Side-chain requirements of a minibinder against a phage tail protein

The binder covers a surface of the phage tail protein made mainly of strands and their adjoining loops, where nonpolar side chains lie among polar and charged ones. The starting design is a helical minibinder of 64 residues.

Target sequence: MFPNAKGSELFSVLATIDPASQAVGTVTTGWISAGNHHSLLALVQSGVLGTGATLDAKLQQATDASGTGAKDVTGKAITQIVKAAGDNKQALINLRPDDLDITNGYAFVRLSLTVAVAASLTAAQLLGFNPRFAPGDASNQAAVAQVV

Starting binder sequence: SNEEQLANFRAMAQTYDLRQARKWLRAAREMEPDSEEDRIAVELFIMALKERVEEAEEEERANQ

Backbone model:
């Protein structure tokens, strides 16, 4: 832990799924190396969900950056967000690198969102915490417009 | 209530920087709600997002 670090130096924004009226279907981030941070966090958000809509989110793992051998990470899916429970929801998925199938060479992760029934306002981010090599904001992807 | 819903959207919008707030606002304006209840929810979200965009634009000017 770095007690004198700024908050933004403690994590990186590794990937985003931009805010959108997300059509029925599945969207994913790219495949991100899990090895550059001690822990990862997926933040999943809904604005207004469509009538009857559902939002699922999960982490998947692969052996390389191209998604070879892609499969779900056990226990890393949200409880489904449903329109009947209301709008304006957030969900978090924690991941440590050793949650992956390391012995079979799994070292890459992605976030997958699935909207069903009706288009819904959604967004998500994949964050890396406690970087191994540099301040976290040095690893931020380009969608991070500013660090103040 | 509408008041509670707006307060929740405002709280959520406070977590957005200018770029994210603009993206959410664009997305909300493109949504085609299926019911009067959802239309109202989208309008409240748009209101919160417009407020956040104006605030964030002012923050960027102050930091020039």
């Amino acid at each position: 832990m770095f007690p004198n670090a700024k908050g933004s130096e403690l994590f990186s924004v590794l990937a985003t799924i931009d805010p959108a009226s997300q059509a029925v279907g599945t969207v994913t981030t790219g495949w991100i190396s899990a090895g550059n941070h001690h822990s990862l966090l997926a933040l999943v958000q809904s604005g207004v969900l469509g009538t009857g809509a559902t939002l699922d989110a999960k982490l998947q793992q692969a052996t390389d950056a191209s998604g070879t051998g892609a499969k779900d990470v056990t226990g890393k899916a949200i409880t489904q967000i449903v329109k009947a429970a209301g709008d304006n929801k957030q969900a978090l998925i924690n991941l440590r690198p050793d949650d992956l199938d390391i012995t079979n060479g799994y070292a890459f992760v992605r976030l997958s969102l699935t909207v069903a029934v009706a288009a819904s306002l959604t967004a998500a981010q994949l964050l890396g915490f406690n970087p191994r090599f540099a301040p976290g904001d040095a690893s931020n992807q380009a969608a991070v417009a500013q660090v103040v | 209530s509408n008041e509670e819903q707006l307060a929740n959207f405002r709280a959520m919008a406070q977590t957005y920087d200018l770029r994210q707030a603009r993206k959410w606002l664009r997305a909300a304006r493109e949504m085609e709600p299926d019911s009067e209840e959802d239309r109202i929810a989208v309008e409240l979200f748009i209101m919160a997002l417009k407020e956040r965009v104006e605030e964030a634009e002012e923050e960027e000017r102050a930091n020039q």

Initially, the binder's first helix meets target Asn88, its second lies over target Asp18, Pro19 and Leu121, and its third reaches target Val48, Thr51 and Lys83. Nothing here is measured experimentally: all structures and changes in binding are computed. Each mutant is made from, and compared with, the best design so far.

1. Asp38Met makes predicted binding much weaker. In the third helix, the aspartate forms a hydrogen bond with target Thr51 and a salt bridge with target Lys83. Methionine cannot reproduce this polar pairing, which may explain why the mutant has no reliable placement on the target.

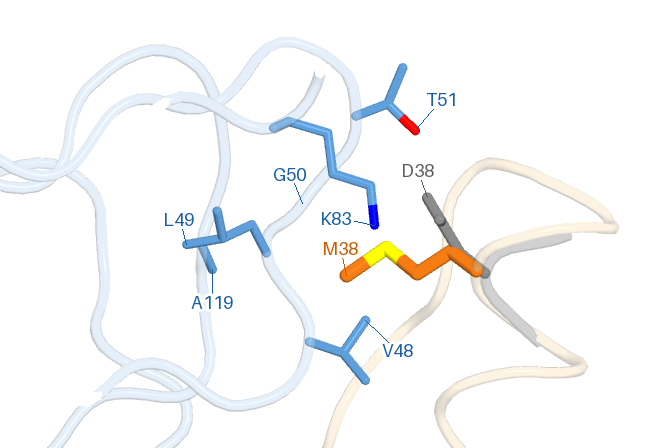
Asp38Met overlaid on the earlier pose, with the old side chain gray, the new one orange and target residues, including Thr51 and Lys83, blue. Throughout, dashed lines are the polar contacts of just the one model drawn; the text counts only contacts that most of the models share.

2. Asn8Asp with Tyr16Trp gives far weaker predicted binding. Binder Asn8 originally makes a backbone hydrogen bond with target Asn88, while binder Tyr16 only grazes target Gln45. The mutant's position is uncertain, and the effects of added charge and added bulk cannot be separated.

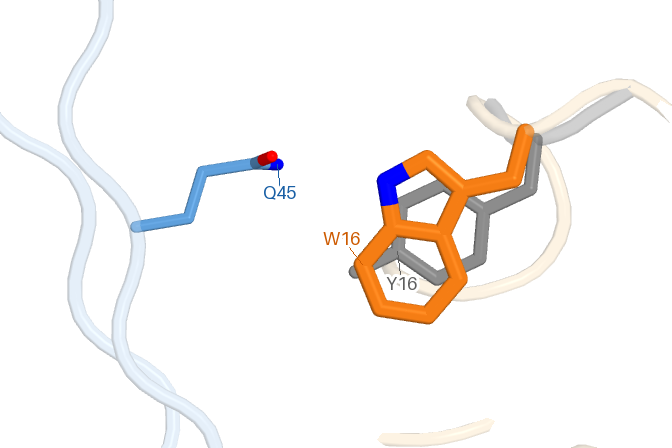
Tyr16Trp overlaid on the earlier pose, beside target Gln45.

3. Predicted binding is stronger with Gln5Asn and Gln20Met, and both are carried forward. Methionine rests against target Pro19, which the glutamine scarcely reaches, while binder position 5 loses a marginal contact with target Asp87. Nonpolar packing against the proline ring is a plausible cause, although neither mutation is tested alone.

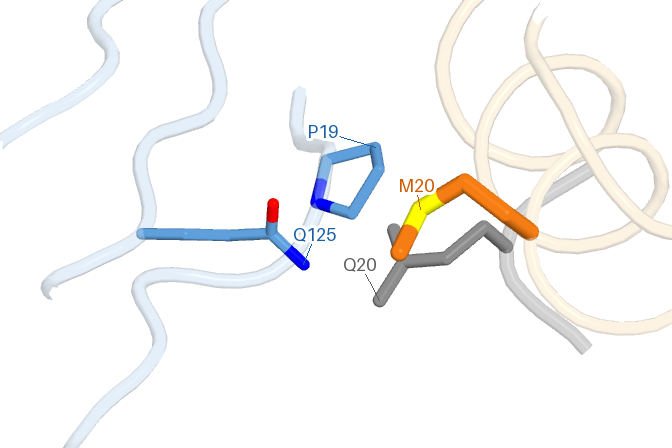
Gln20Met with target Pro19 and Gln125.

4. The Arg19Ile and Trp24Met mutant is predicted to bind much more weakly. Binder Trp24 spans target Pro19, Leu121, Thr122 and Ala123, whereas binder Arg19 only brushes target Ala143. No dependable binding arrangement emerges, possibly because methionine lacks the broad ring, though the isoleucine may contribute.

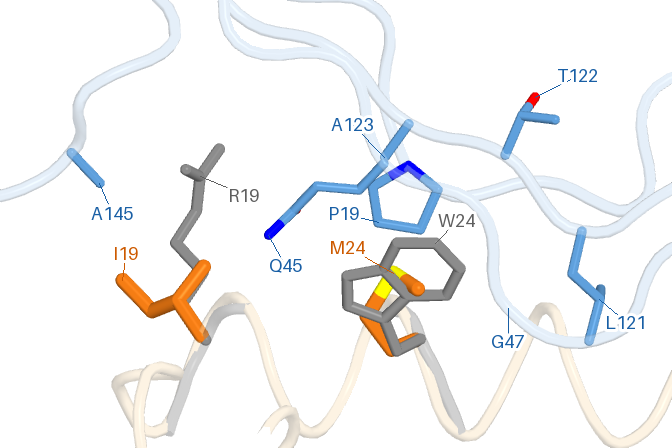
Trp24Met and Arg19Ile overlaid on the earlier pose, with target residues including Pro19, Leu121 and Ala145.

5. Lys23Leu together with Trp24Lys leaves predicted binding far weaker. The pair removes a salt bridge to target Asp18 and substitutes a charged chain for the ring lying on target Pro19 and Leu121. Either change could account for the poorly defined complex.

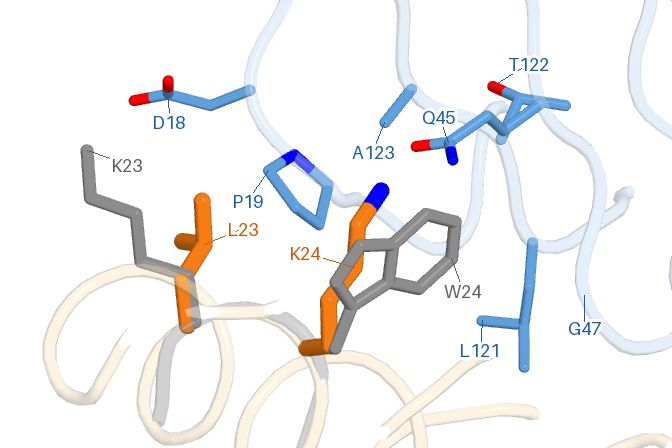
Trp24Lys and Lys23Leu overlaid on the earlier pose, near target Asp18, Pro19 and Leu121.

6. Lys23Gln yields stronger predicted binding and is kept. Glutamine preserves the packing against target Pro19 and replaces the salt bridge to target Asp18 with a hydrogen bond. A positive charge thus appears unnecessary here, although the contacts do not show why the neutral amide does better.

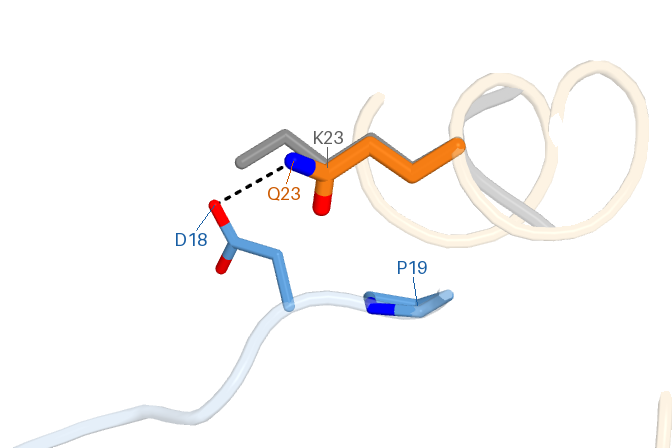
Lys23Gln beside target Asp18 and Pro19.

7. With Met31Phe, predicted binding is stronger, and this mutant becomes the best design so far. In the loop after the second helix, methionine contacts target Val48 and Leu121; phenylalanine keeps these and adds target Ser21 and Ser120. The broad ring probably fills the site better, outweighing contacts lost by binder Phe9 and Asp38.

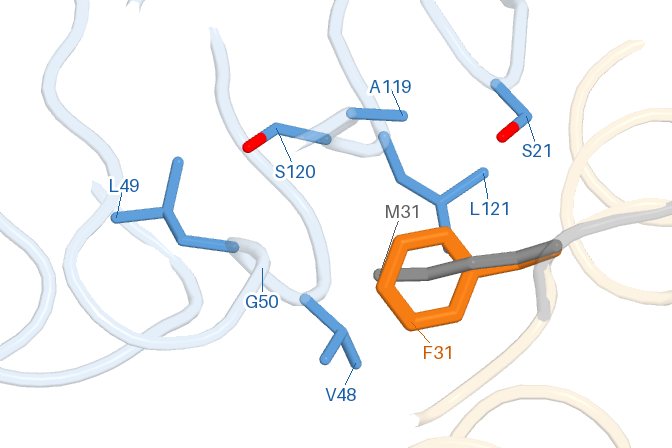
Met31Phe among target Ser21, Val48, Ser120 and Leu121.

8. Thr15Gln and Tyr16Phe together make predicted binding stronger, and both are retained. Threonine has no lasting target contact, but the longer glutamine forms a hydrogen bond with target Gln45, which binder Trp24 now also touches. Binder position 16 remains peripheral. The new bond may explain the gain, but its contribution is not isolated.

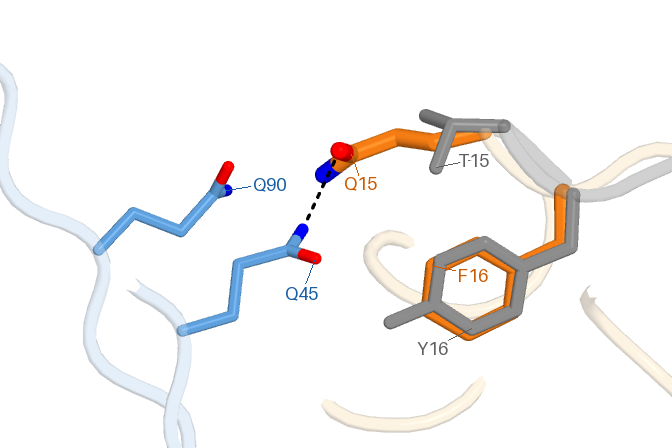
Thr15Gln and Tyr16Phe with target Gln45 and Gln90.

9. Predicted binding becomes much weaker with Ala27Asn. The alanine sits against target Pro19 and Ala20. Asparagine gains a hydrogen bond to that proline's backbone, but binder Phe31 loses contact with target Ser21, suggesting that a larger, polar residue disturbs a close fit.

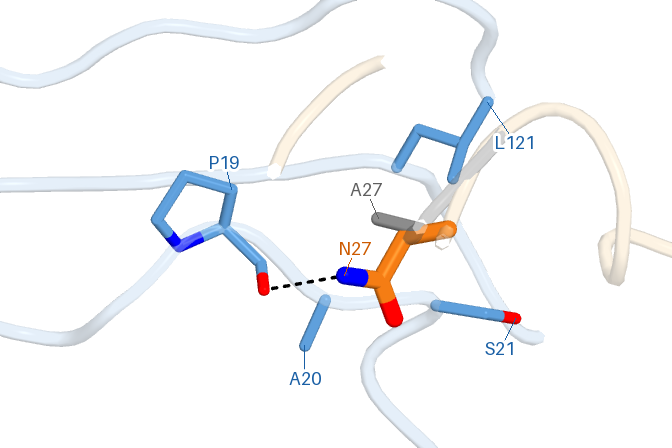
Ala27Asn near target Pro19, Ala20, Ser21 and Leu121.

10. Phe31Leu results in far weaker predicted binding. Leucine still meets target Val48 and Leu121 and picks up Ala119, but no longer reaches target Ser21 or Ser120. Hydrophobicity alone seems insufficient without the ring's shape and reach.

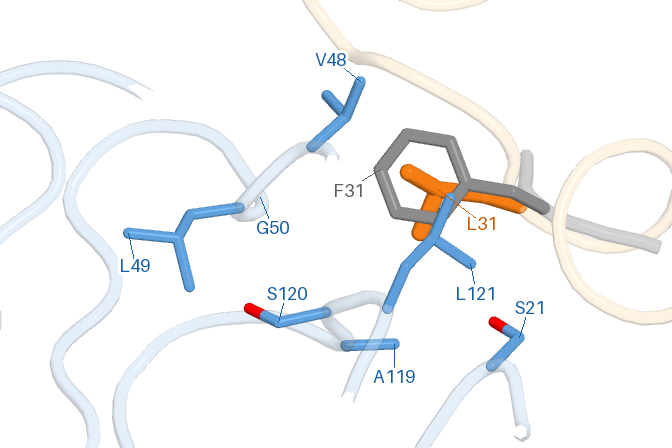
Phe31Leu among target Ser21, Val48, Ala119, Ser120 and Leu121.

11. Combining Phe9Tyr with Gln23Asp makes predicted binding much weaker. Tyrosine keeps the contact with target Asn88 but loses target Val48, while the new aspartate brings negative charge close to target Asp18. Repulsion and lost packing could both contribute, despite a new hydrogen bond from binder Arg26 to the backbone of target Pro19.

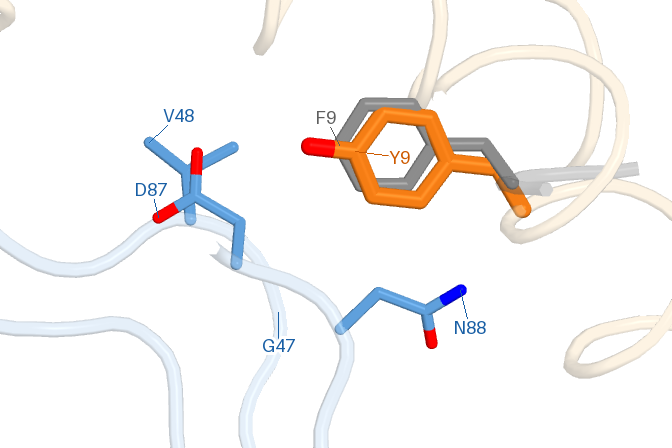
Phe9Tyr with target Gly47, Val48, Asp87 and Asn88.

12. For Trp24Leu with Ala27Leu, predicted binding is far weaker. Both original residues lie against target Pro19, and the mutant cannot be placed with confidence. Shrinking one side chain while enlarging its neighbor probably spoils the fit of the second helix.

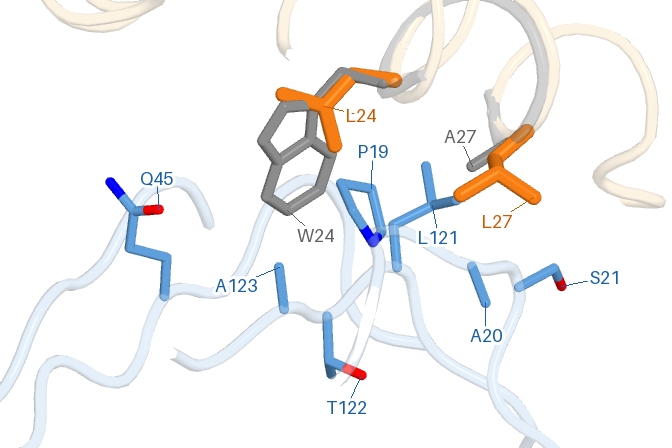
Trp24Leu and Ala27Leu overlaid on the earlier pose, near target Pro19, Ala20 and Leu121.

13. Met20Glu and Phe45Trp give weaker predicted binding. Glutamate trades packing on target Pro19 for a hydrogen bond to target Gln125. Tryptophan only skims target Gly47 and Leu121, where phenylalanine sits closely, so lost packing at either position may be responsible.

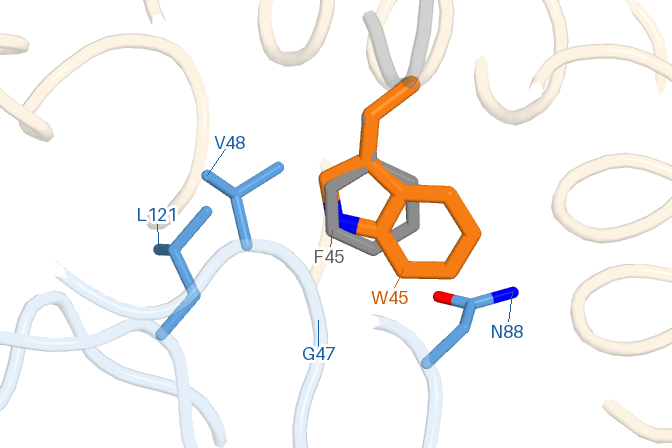
Phe45Trp with target Gly47, Val48, Asn88 and Leu121.

14. Trp24His makes predicted binding much weaker. Histidine retains target Pro19 but loses target Gln45, Leu121, Thr122 and Ala123, and binder Ala27, Ala41 and Phe45 also lose contacts. This single mutation suggests that the large indole ring helps seat both the second and third helices.

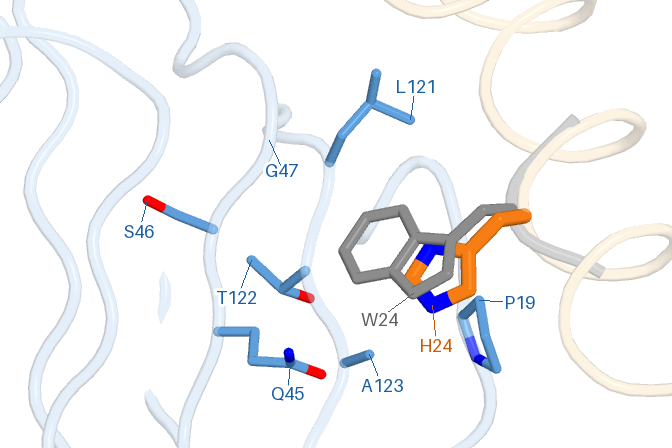
Trp24His among target Pro19, Gln45, Leu121, Thr122 and Ala123.

15. Predicted binding is far weaker for Phe31Val. Of the ring's target partners, only Leu121 remains, and binder Asp34 loses its hydrogen bond to target Thr51. Valine appears too short to span this site.

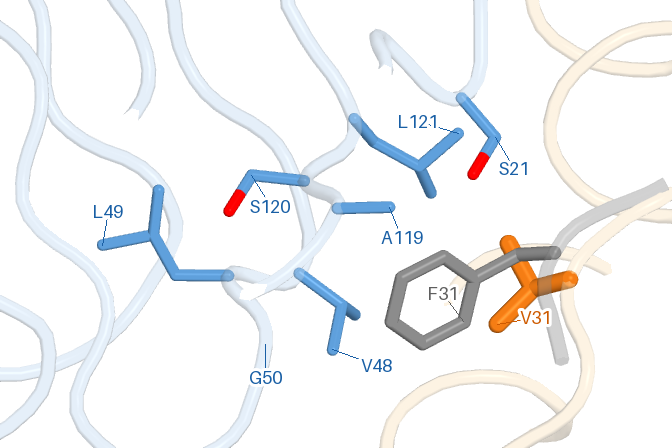
Phe31Val with target Ser21, Val48, Ser120 and Leu121.

16. Phe16Tyr and Phe31Met, which restore starting residues, leave predicted binding weaker. Tyrosine gains packing and a hydrogen bond with target Gln45, while methionine gives up target Ser21 and Ser120. Mutant 7, which isolates the opposite exchange at binder position 31, points to the methionine as the likelier cause.

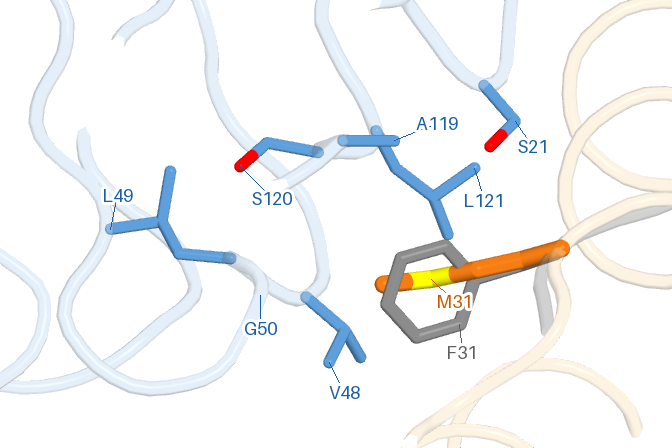
Phe31Met among target Ser21, Val48, Ser120 and Leu121.

17. Phe16Asp with Ala28Leu produces much weaker predicted binding. Leucine settles against target Leu121, which alanine hardly reaches, while aspartate loses the ring's slight contact with target Gln45. Binder Gln23 and Phe31 gain contacts, but binder Trp24, Ala27 and Ala41 lose some. The interface may shift unfavorably, through either mutation.

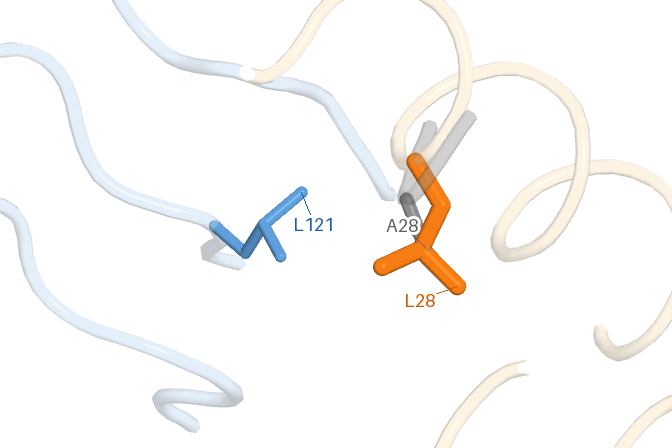
Ala28Leu beside target Leu121.

The best design overall is mutant 8, which carries Gln5Asn, Thr15Gln, Tyr16Phe, Gln20Met, Lys23Gln and Met31Phe. Its modelled interface is well defined, and its predicted binding is much stronger than that of the starting design.

Final binder sequence: SNEENLANFRAMAQQFDLRMARQWLRAAREFEPDSEEDRIAVELFIMALKERVEEAEEEERANQ

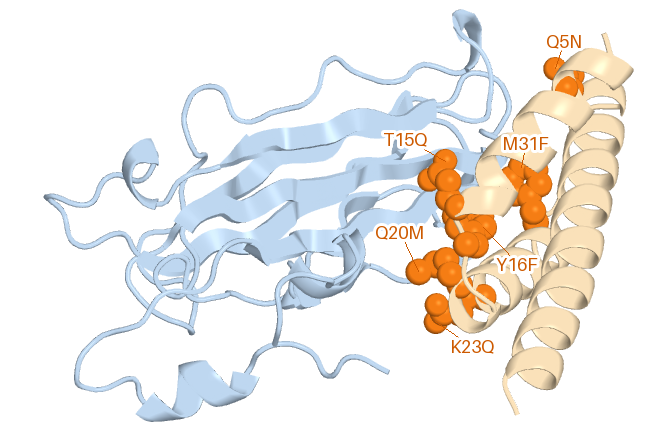
The final complex, with the target pale blue, the binder pale orange and side chains that differ from the start as orange spheres.

The predictions favor a binder built around large aromatic residues: Trp24 between target Pro19 and the strand from Leu121 to Ala123, and Phe31 across target Ser21, Val48, Ser120 and Leu121. Around them, they favor a small Ala27 and nonpolar packing from binder Phe9, Met20 and Phe45, although the evidence for those last three comes from paired mutations.

The preferred polar residues are binder Asp38 facing target Thr51 and Lys83, a neutral Gln23 near target Asp18, and probably Gln15 reaching target Gln45. In the final model, binder Gln23 retains only its packing against target Pro19. The predictions argue against smaller side chains at binder positions 24 and 31, added bulk at 27, loss of the aspartate at 38 and, less certainly, negative charge at 23. An added hydrogen bond is not expected to help when it comes at the cost of close packing.